Student: The target is an SMI1/KNR4 family protein from Acinetobacter pittii: MNNGISPDRFDDIDLQLPTEFKEFLLVSNGADLFKDEEYGQWGARIFSIDELQSSNKYYRELRPKDFTKGDLIIGEFYGDSDLLLLRCDPESKDYGVVLIALPFDNRSDWYCSVNFEYFITDYVNSEGDKFWEMRTKK

The starting design is a 74-residue minibinder: GSRTYLMRYTHKKAGKPIRLRSRVTELADFLEVDYIYRDILKTLRFPPGATPEEIADRIGALHGLADATVERVN

Predicted structure:
């Protein structure tokens, strides 16, 4: 866990960040969650405020057709190229929803969670397991 | 078409859980299996009759993983 940011750092962000994610950054400026240092195939990284701009630029250049204007990439899952996204379009009915972006699948197959607070609570309770995958059947 | 499987293992050395998602695509002469492990895309080929369990076991053998379980997710 990192020290939280100063609230005035939100003035530098040209997006309306959902409340739950702002509250997280005020407590912790990014985080490593359940990182397996030995094998690198477990856990996730939540980006710090300084990493948000550069990481979103990087991924939007790497995968230019996968993301919409309202998407904010807020983290990575270690080892498998899954990404953690936050819906930041306040005019969309999915404002504040968390998405799990998959590298091989269309957006319609991506997973979601109610908001960042729900995601973090469930992820911590699952000790870094991908709880969303265990509940999805097609 | 393709089929996607969640494959779960125990790492033989560390005893820690490992999971990966594999996509199996049926082609004319073989099955093509794609997955990402430790940030590297891996591609394997299997005979057309290979079962998901056989595929999971082969992947486990390559990476020192044991106790494979397989669940289709699409």
């Amino acid at each position: 866990m990192n020290n939280g940011i100063s609230p005035d750092r939100f003035d530098d962000i040209d997006l309306q960040l959902p409340t739950e994610f702002k509250e997280f950054l005020l407590v912790s400026n990014g985080a490593d969650l359940f990182k397996d240092e030995e094998y690198g195939q477990w856990g996730a990284r939540i980006f710090s405020i300084d990493e948000l701009q550069s990481s979103n630029k990087y991924y939007r250049e790497l995968r230019p057709k996968d993301f919409t204007k309202g998407d904010l990439i807020i983290g990575e899952f270690y080892g498998d190229s899954d990404l953690l996204l936050l819906r930041c379009d306040p005019e969309s009915k999915d404002y504040g929803v968390v998405l799990i972006a998959l590298p091989f699948d269309n957006r319609s197959d991506w997973y979601c969670s109610v908001n960042f607070e729900y995601f973090i609570t469930d992820y911590v309770n699952s000790e870094g397991d991908k709880f969303w995958e265990m509940r999805t059947k097609k | 078409g393709s089929r996607t499987y969640l494959m779960r293992y125990t790492h033989k050395k560390a005893g820690k859980p490992i999971r990966l998602r594999s996509r199996v695509t049926e082609l004319a002469d073989f099955l093509e299996v794609d997955y990402i492990y430790r940030d590297i895309l891996k591609t394997l080929r299997f005979p057309p009759g290979a079962t998901p369990e056989e595929i999971a076991d082969r992947i486990g053998a390559l990476h020192g993983l044991a106790d494979a379980t397989v669940e289709r997710v699409n």

How does it sit?

Tutor: Its second and third strands and an adjoining loop lie against the target's loops, around Tyr39, Gln41, Trp42, Gly79 and Phe104. Binder arginines pair with the target's Asp82, Asp129 and Glu133. All structures and outcomes here come from computation, not experiment.

Student: Take glycine in place of the binder's Ala14 and tyrosine in place of its Asp39. They touch the target's Tyr39 and Gly79, respectively.

Tutor: The design ranks lower and has no reliable pose. Tyrosine may crowd the backbone contact with Gly79, though either mutation could be responsible.

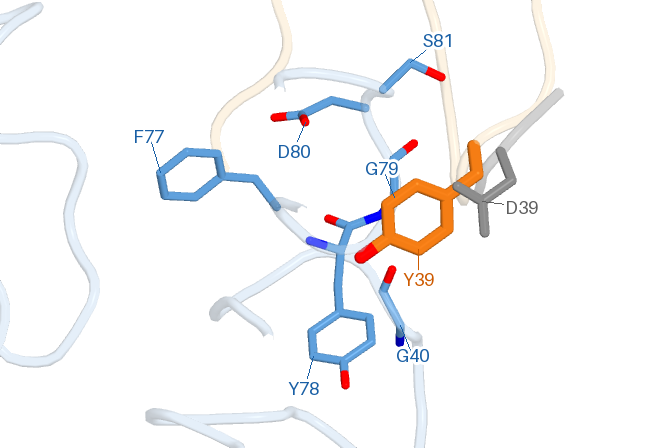
Tyrosine in place of Asp39, overlaid on the earlier pose near the target's Gly79 and Ser81, with old side chains gray, new ones orange and target residues blue. Throughout, dashed lines are the polar contacts of just the one model drawn; the text goes by what most predictions agree on, which may be fewer bonds.

Student: What about aspartate in place of Gly49, a loop residue without steady target contact?

Tutor: The modelled interface improves, making this the baseline. Asp49 has no steady contact either, so the contacts don't explain the gain.

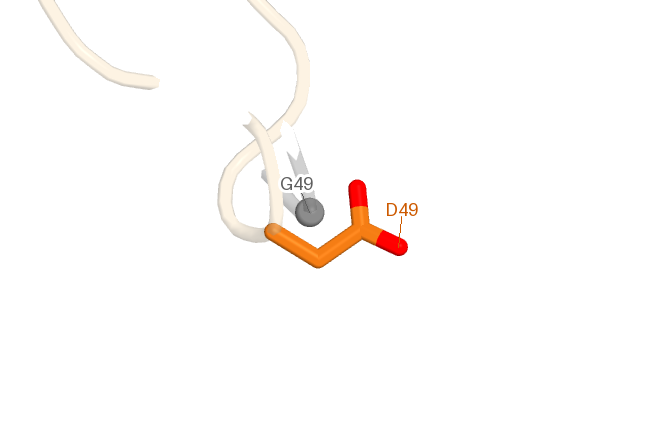
Aspartate in place of Gly49, with no target residue nearby.

Student: And serine in place of Gly1, off the interface, with arginine in place of Pro17, which rests on the target's Trp42?

Tutor: Predicted binding is weaker. Arg17 keeps Trp42 and pairs with the target's Glu127, but the binder's Lys16 loses its salt bridge to Asp36, perhaps offsetting that gain.

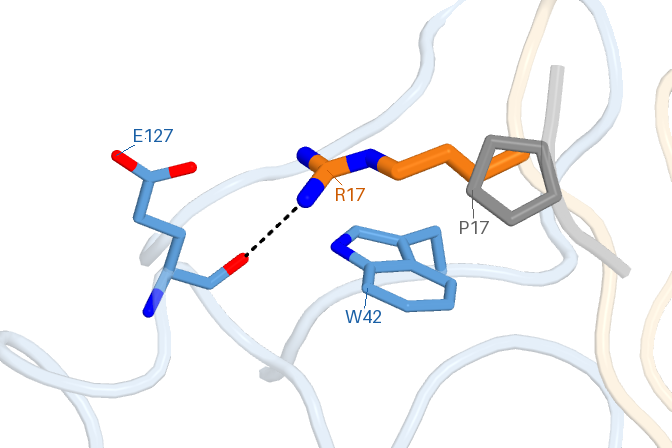
Arginine in place of Pro17, by the target's Trp42 and Glu127.

Student: Suppose arginine in place of Pro17 comes with glycine in place of Lys16 and lysine in place of Leu27. Lys16 pairs with the target's Asp36 and Glu38; Leu27 has no steady partner.

Tutor: This ranks far higher, and all three mutations join the baseline. Arg17 now takes the salt bridge to Asp36, and binder residues 17 and 19 bond backbone to backbone with the target's Gln41. Unlike proline, arginine has a backbone NH to donate. Removing Lys16 may let it settle there, though no mutation is isolated.

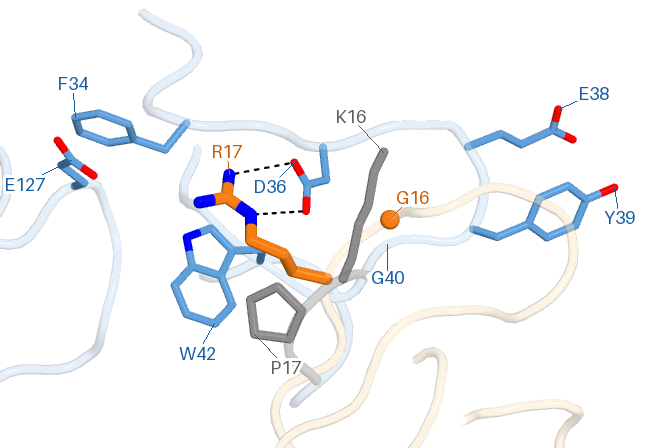
Arginine in place of Pro17 and glycine in place of Lys16, near the target's Asp36, Glu38 and Trp42.

Student: How about phenylalanine in place of Tyr37, which grazes the target's Gln41 and Gly79, and tyrosine in place of Glu71, which grazes its Met134?

Tutor: The modelled interface deteriorates sharply. The new rings pack on Gln41 and Met134, but Arg17 loses its Asp36 salt bridge and Gln41 backbone bond, probably a poor trade.

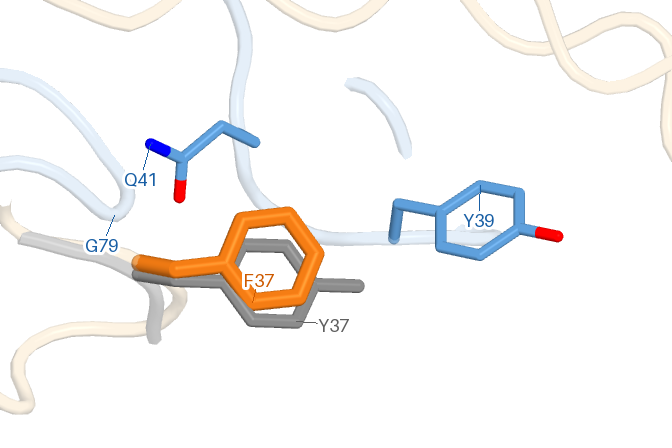
Phenylalanine in place of Tyr37, by the target's Gln41 and Gly79.

Student: Consider proline in place of Arg17, phenylalanine in place of Tyr37 and glycine in place of Asp39. That alters the contacts with the target's Asp36, Gln41, Gly79 and Ser81.

Tutor: Predicted binding is much weaker, with no dependable pose. Proline lacks the charge and the NH, and glycine has no side chain for Ser81; both may contribute.

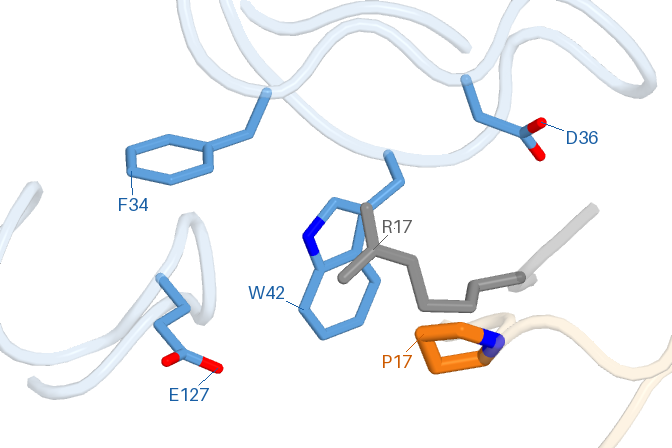
Proline in place of Arg17, near the target's Asp36 and Trp42.

Student: What of serine in place of Ala14, lysine in place of Arg17 and serine in place of Glu71? The originals meet the target's Tyr39, Asp36 and, faintly, Met134.

Tutor: It ranks lower. Lys17 keeps the backbone bonds but not the Asp36 salt bridge, and Ser14 only brushes Tyr39. Positive charge alone seems insufficient at 17.

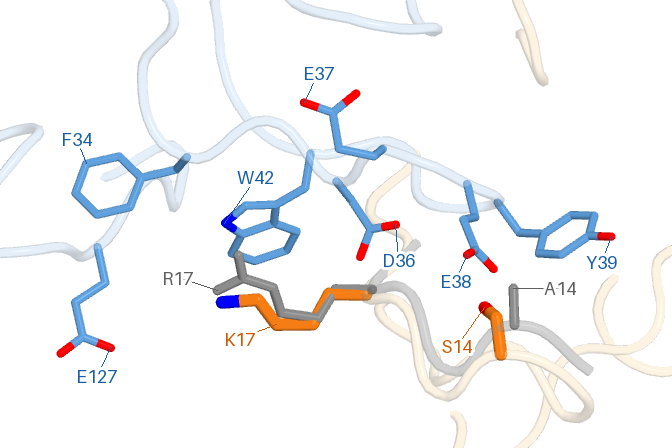
Lysine in place of Arg17 and serine in place of Ala14, near the target's Asp36, Tyr39 and Trp42.

Student: Then histidine in place of Gly16, isoleucine in place of Arg17 and leucine in place of Val73? Arg17 holds the target's Asp36, Gln41 and Trp42; the others hardly make contact.

Tutor: This is expected to be a much weaker binder. His16 reaches Trp42, but Ile17 merely skims it, and both backbone-to-backbone bonds with Gln41 disappear. The strand has probably slipped.

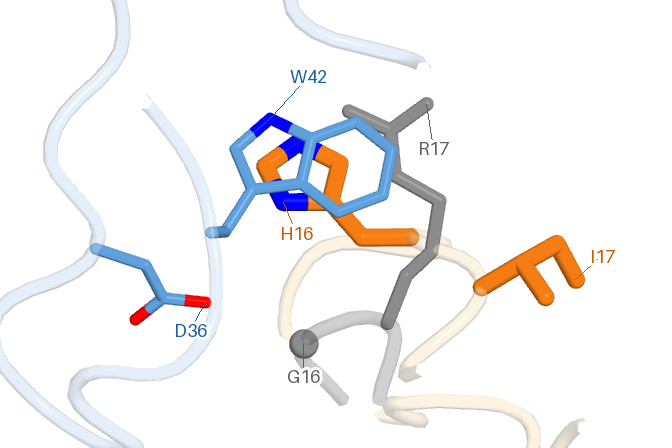
Isoleucine in place of Arg17 and histidine in place of Gly16, with the old binder overlaid on the new pose by the target's Asp36 and Trp42.

Student: Take leucine in place of Ala14, lysine in place of Arg17 and serine in place of Asp39, at the contacts with the target's Tyr39, Asp36 and Gly79.

Tutor: It ranks far lower, and its placement is uncertain. An earlier Lys17 design kept its pose, so the other mutations probably contribute.

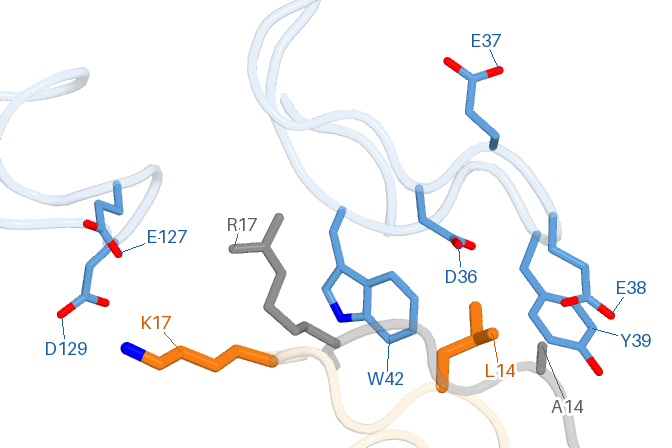
Lysine in place of Arg17 and leucine in place of Ala14, near the target's Asp36, Glu38 and Tyr39.

Student: And just lysine in place of Arg38, whose bonds go to the target's Gln41 and Gly79?

Tutor: The modelled interface deteriorates badly, leaving no convincing pose. Those bonds involve backbone, so they don't readily explain it. Arginine's flat, hydrogen-bonding tip may matter beyond its charge.

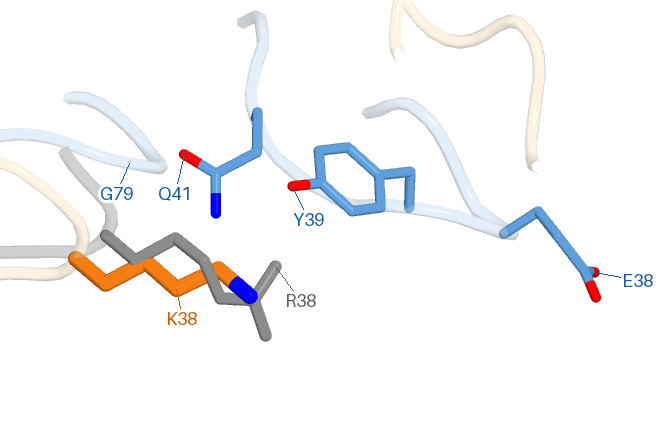
Lysine in place of Arg38, near the target's Tyr39, Gln41 and Gly79.

Student: What about leucine in place of His11, arginine in place of Ala14 and serine in place of Leu20? The first two lean on the target's Tyr39; Leu20 grazes its Gln41.

Tutor: Predicted binding drops a long way. Leu11 leaves Tyr39, Arg14 scarcely touches it, and Arg17 loses its Asp36 salt bridge. Packing around Tyr39 may steady the neighbouring strand.

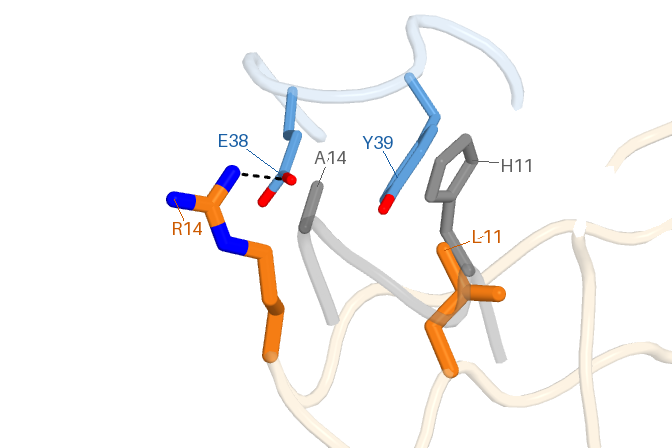
Arginine in place of Ala14 and leucine in place of His11, with the old binder overlaid on the new pose by the target's Glu38 and Tyr39.

Student: And only leucine in place of Ile18, which packs against the target's Gly40 and Gln41?

Tutor: It ranks far lower, without a settled pose. Isoleucine branches next to the backbone and favors strands, so shape probably counts as well as hydrophobicity.

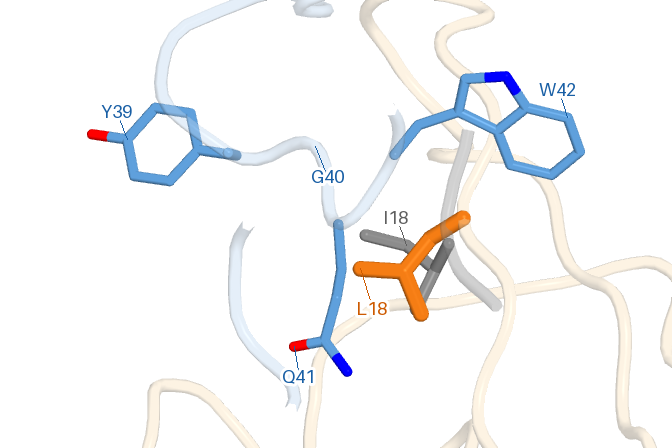
Leucine in place of Ile18, overlaid on the earlier pose by the target's Gly40 and Gln41.

Student: Consider glycine in place of Arg8, tryptophan in place of Arg19 and tyrosine in place of Val73. Both arginines pair with the target's Asp129; Arg19 also pairs with Glu133, which Val73 brushes.

Tutor: A much weaker binder is expected, and no pose is trustworthy. Removing two positive charges from this acidic patch is the likely cost.

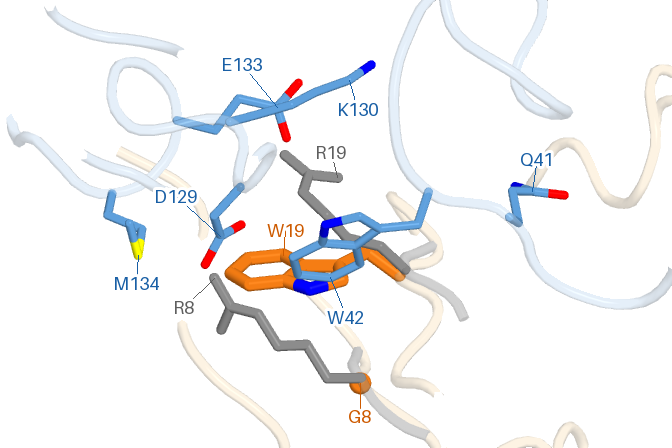
Tryptophan in place of Arg19 and glycine in place of Arg8, overlaid on the earlier pose near the target's Trp42, Asp129 and Glu133.

Student: How about valine in place of Leu20, leucine in place of Asp39 and isoleucine in place of Leu41? The originals meet the target's Gln41 faintly, Gly79 and Ser81, and Phe104, respectively.

Tutor: The modelled interface deteriorates greatly, with no clear docking position. Leucine's side chain cannot hydrogen-bond to Ser81, though the blame may be shared.

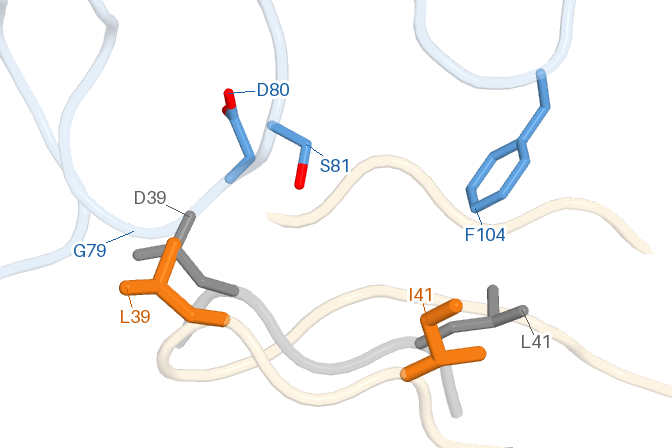
Leucine in place of Asp39 and isoleucine in place of Leu41, near the target's Ser81 and Phe104.

Student: Suppose arginine in place of Thr10, which lacks steady contacts, and serine in place of Gly16, which skims the target's Asp36 and Gly40?

Tutor: Predicted binding is stronger, and both enter the baseline. Ser16 packs on Asp36 and hydrogen-bonds to the target's Glu38 backbone, while the binder's Arg8 gains packing on Trp42. Arg10 finds no partner, so serine is the likelier contributor.

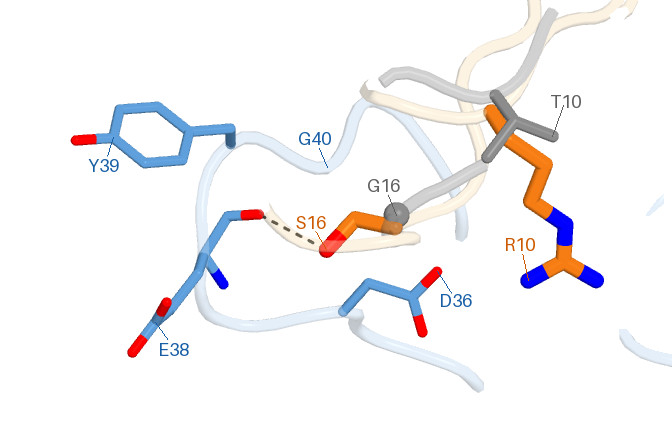
Serine in place of Gly16 and arginine in place of Thr10, with the target's Asp36 and Glu38.

Student: And glutamine in place of Leu41, which rests on the target's Phe104, with glycine in place of Glu71, barely reaching its Met134?

Tutor: It ranks far lower and cannot be placed reliably. Glutamine may suit the aromatic ring poorly, and glycine may loosen its strand.

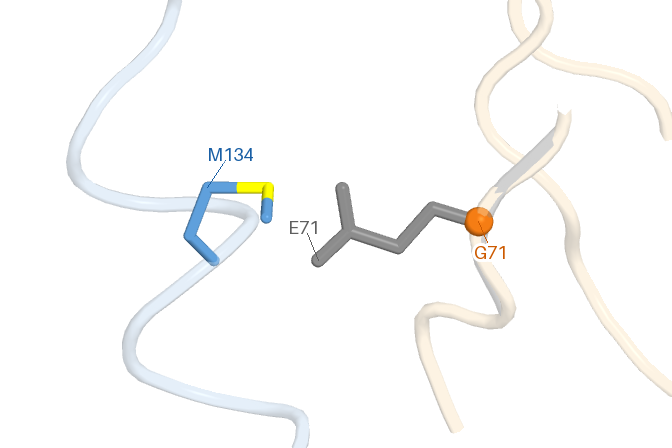
Glycine in place of Glu71, overlaid on the earlier pose near the target's Met134.

Student: Which design is best overall?

Tutor: The one carrying Arg10, Ser16, Arg17, Lys27 and Asp49, which ranks far higher than the start, with a confidently predicted interface: GSRTYLMRYRHKKAGSRIRLRSRVTEKADFLEVDYIYRDILKTLRFPPDATPEEIADRIGALHGLADATVERVN

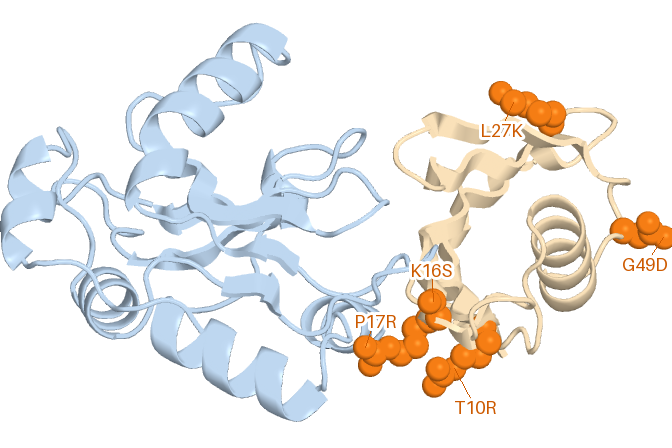
The final complex, target pale blue and binder pale orange, with changed side chains as orange spheres.

Student: So what does this target want?

Tutor: The predictions favor a strand bonded to the target's Gln41 backbone, with a small residue at binder position 16, arginine at 17 for Asp36, and isoleucine at 18. Binder arginines 8, 19, 21 and 23 meet the target's acidic residues. The binder's His11 covers the target's Tyr39, Ile36 and Leu41 give hydrophobic packing on Phe104, and Arg38 and Asp39 hold the Gly79 loop.

The predictions disfavor leucine at 18 and lysine at 38, each costly alone. Replacing Ala14, Arg17 or Asp39 also looks risky, although that evidence comes from combined mutations.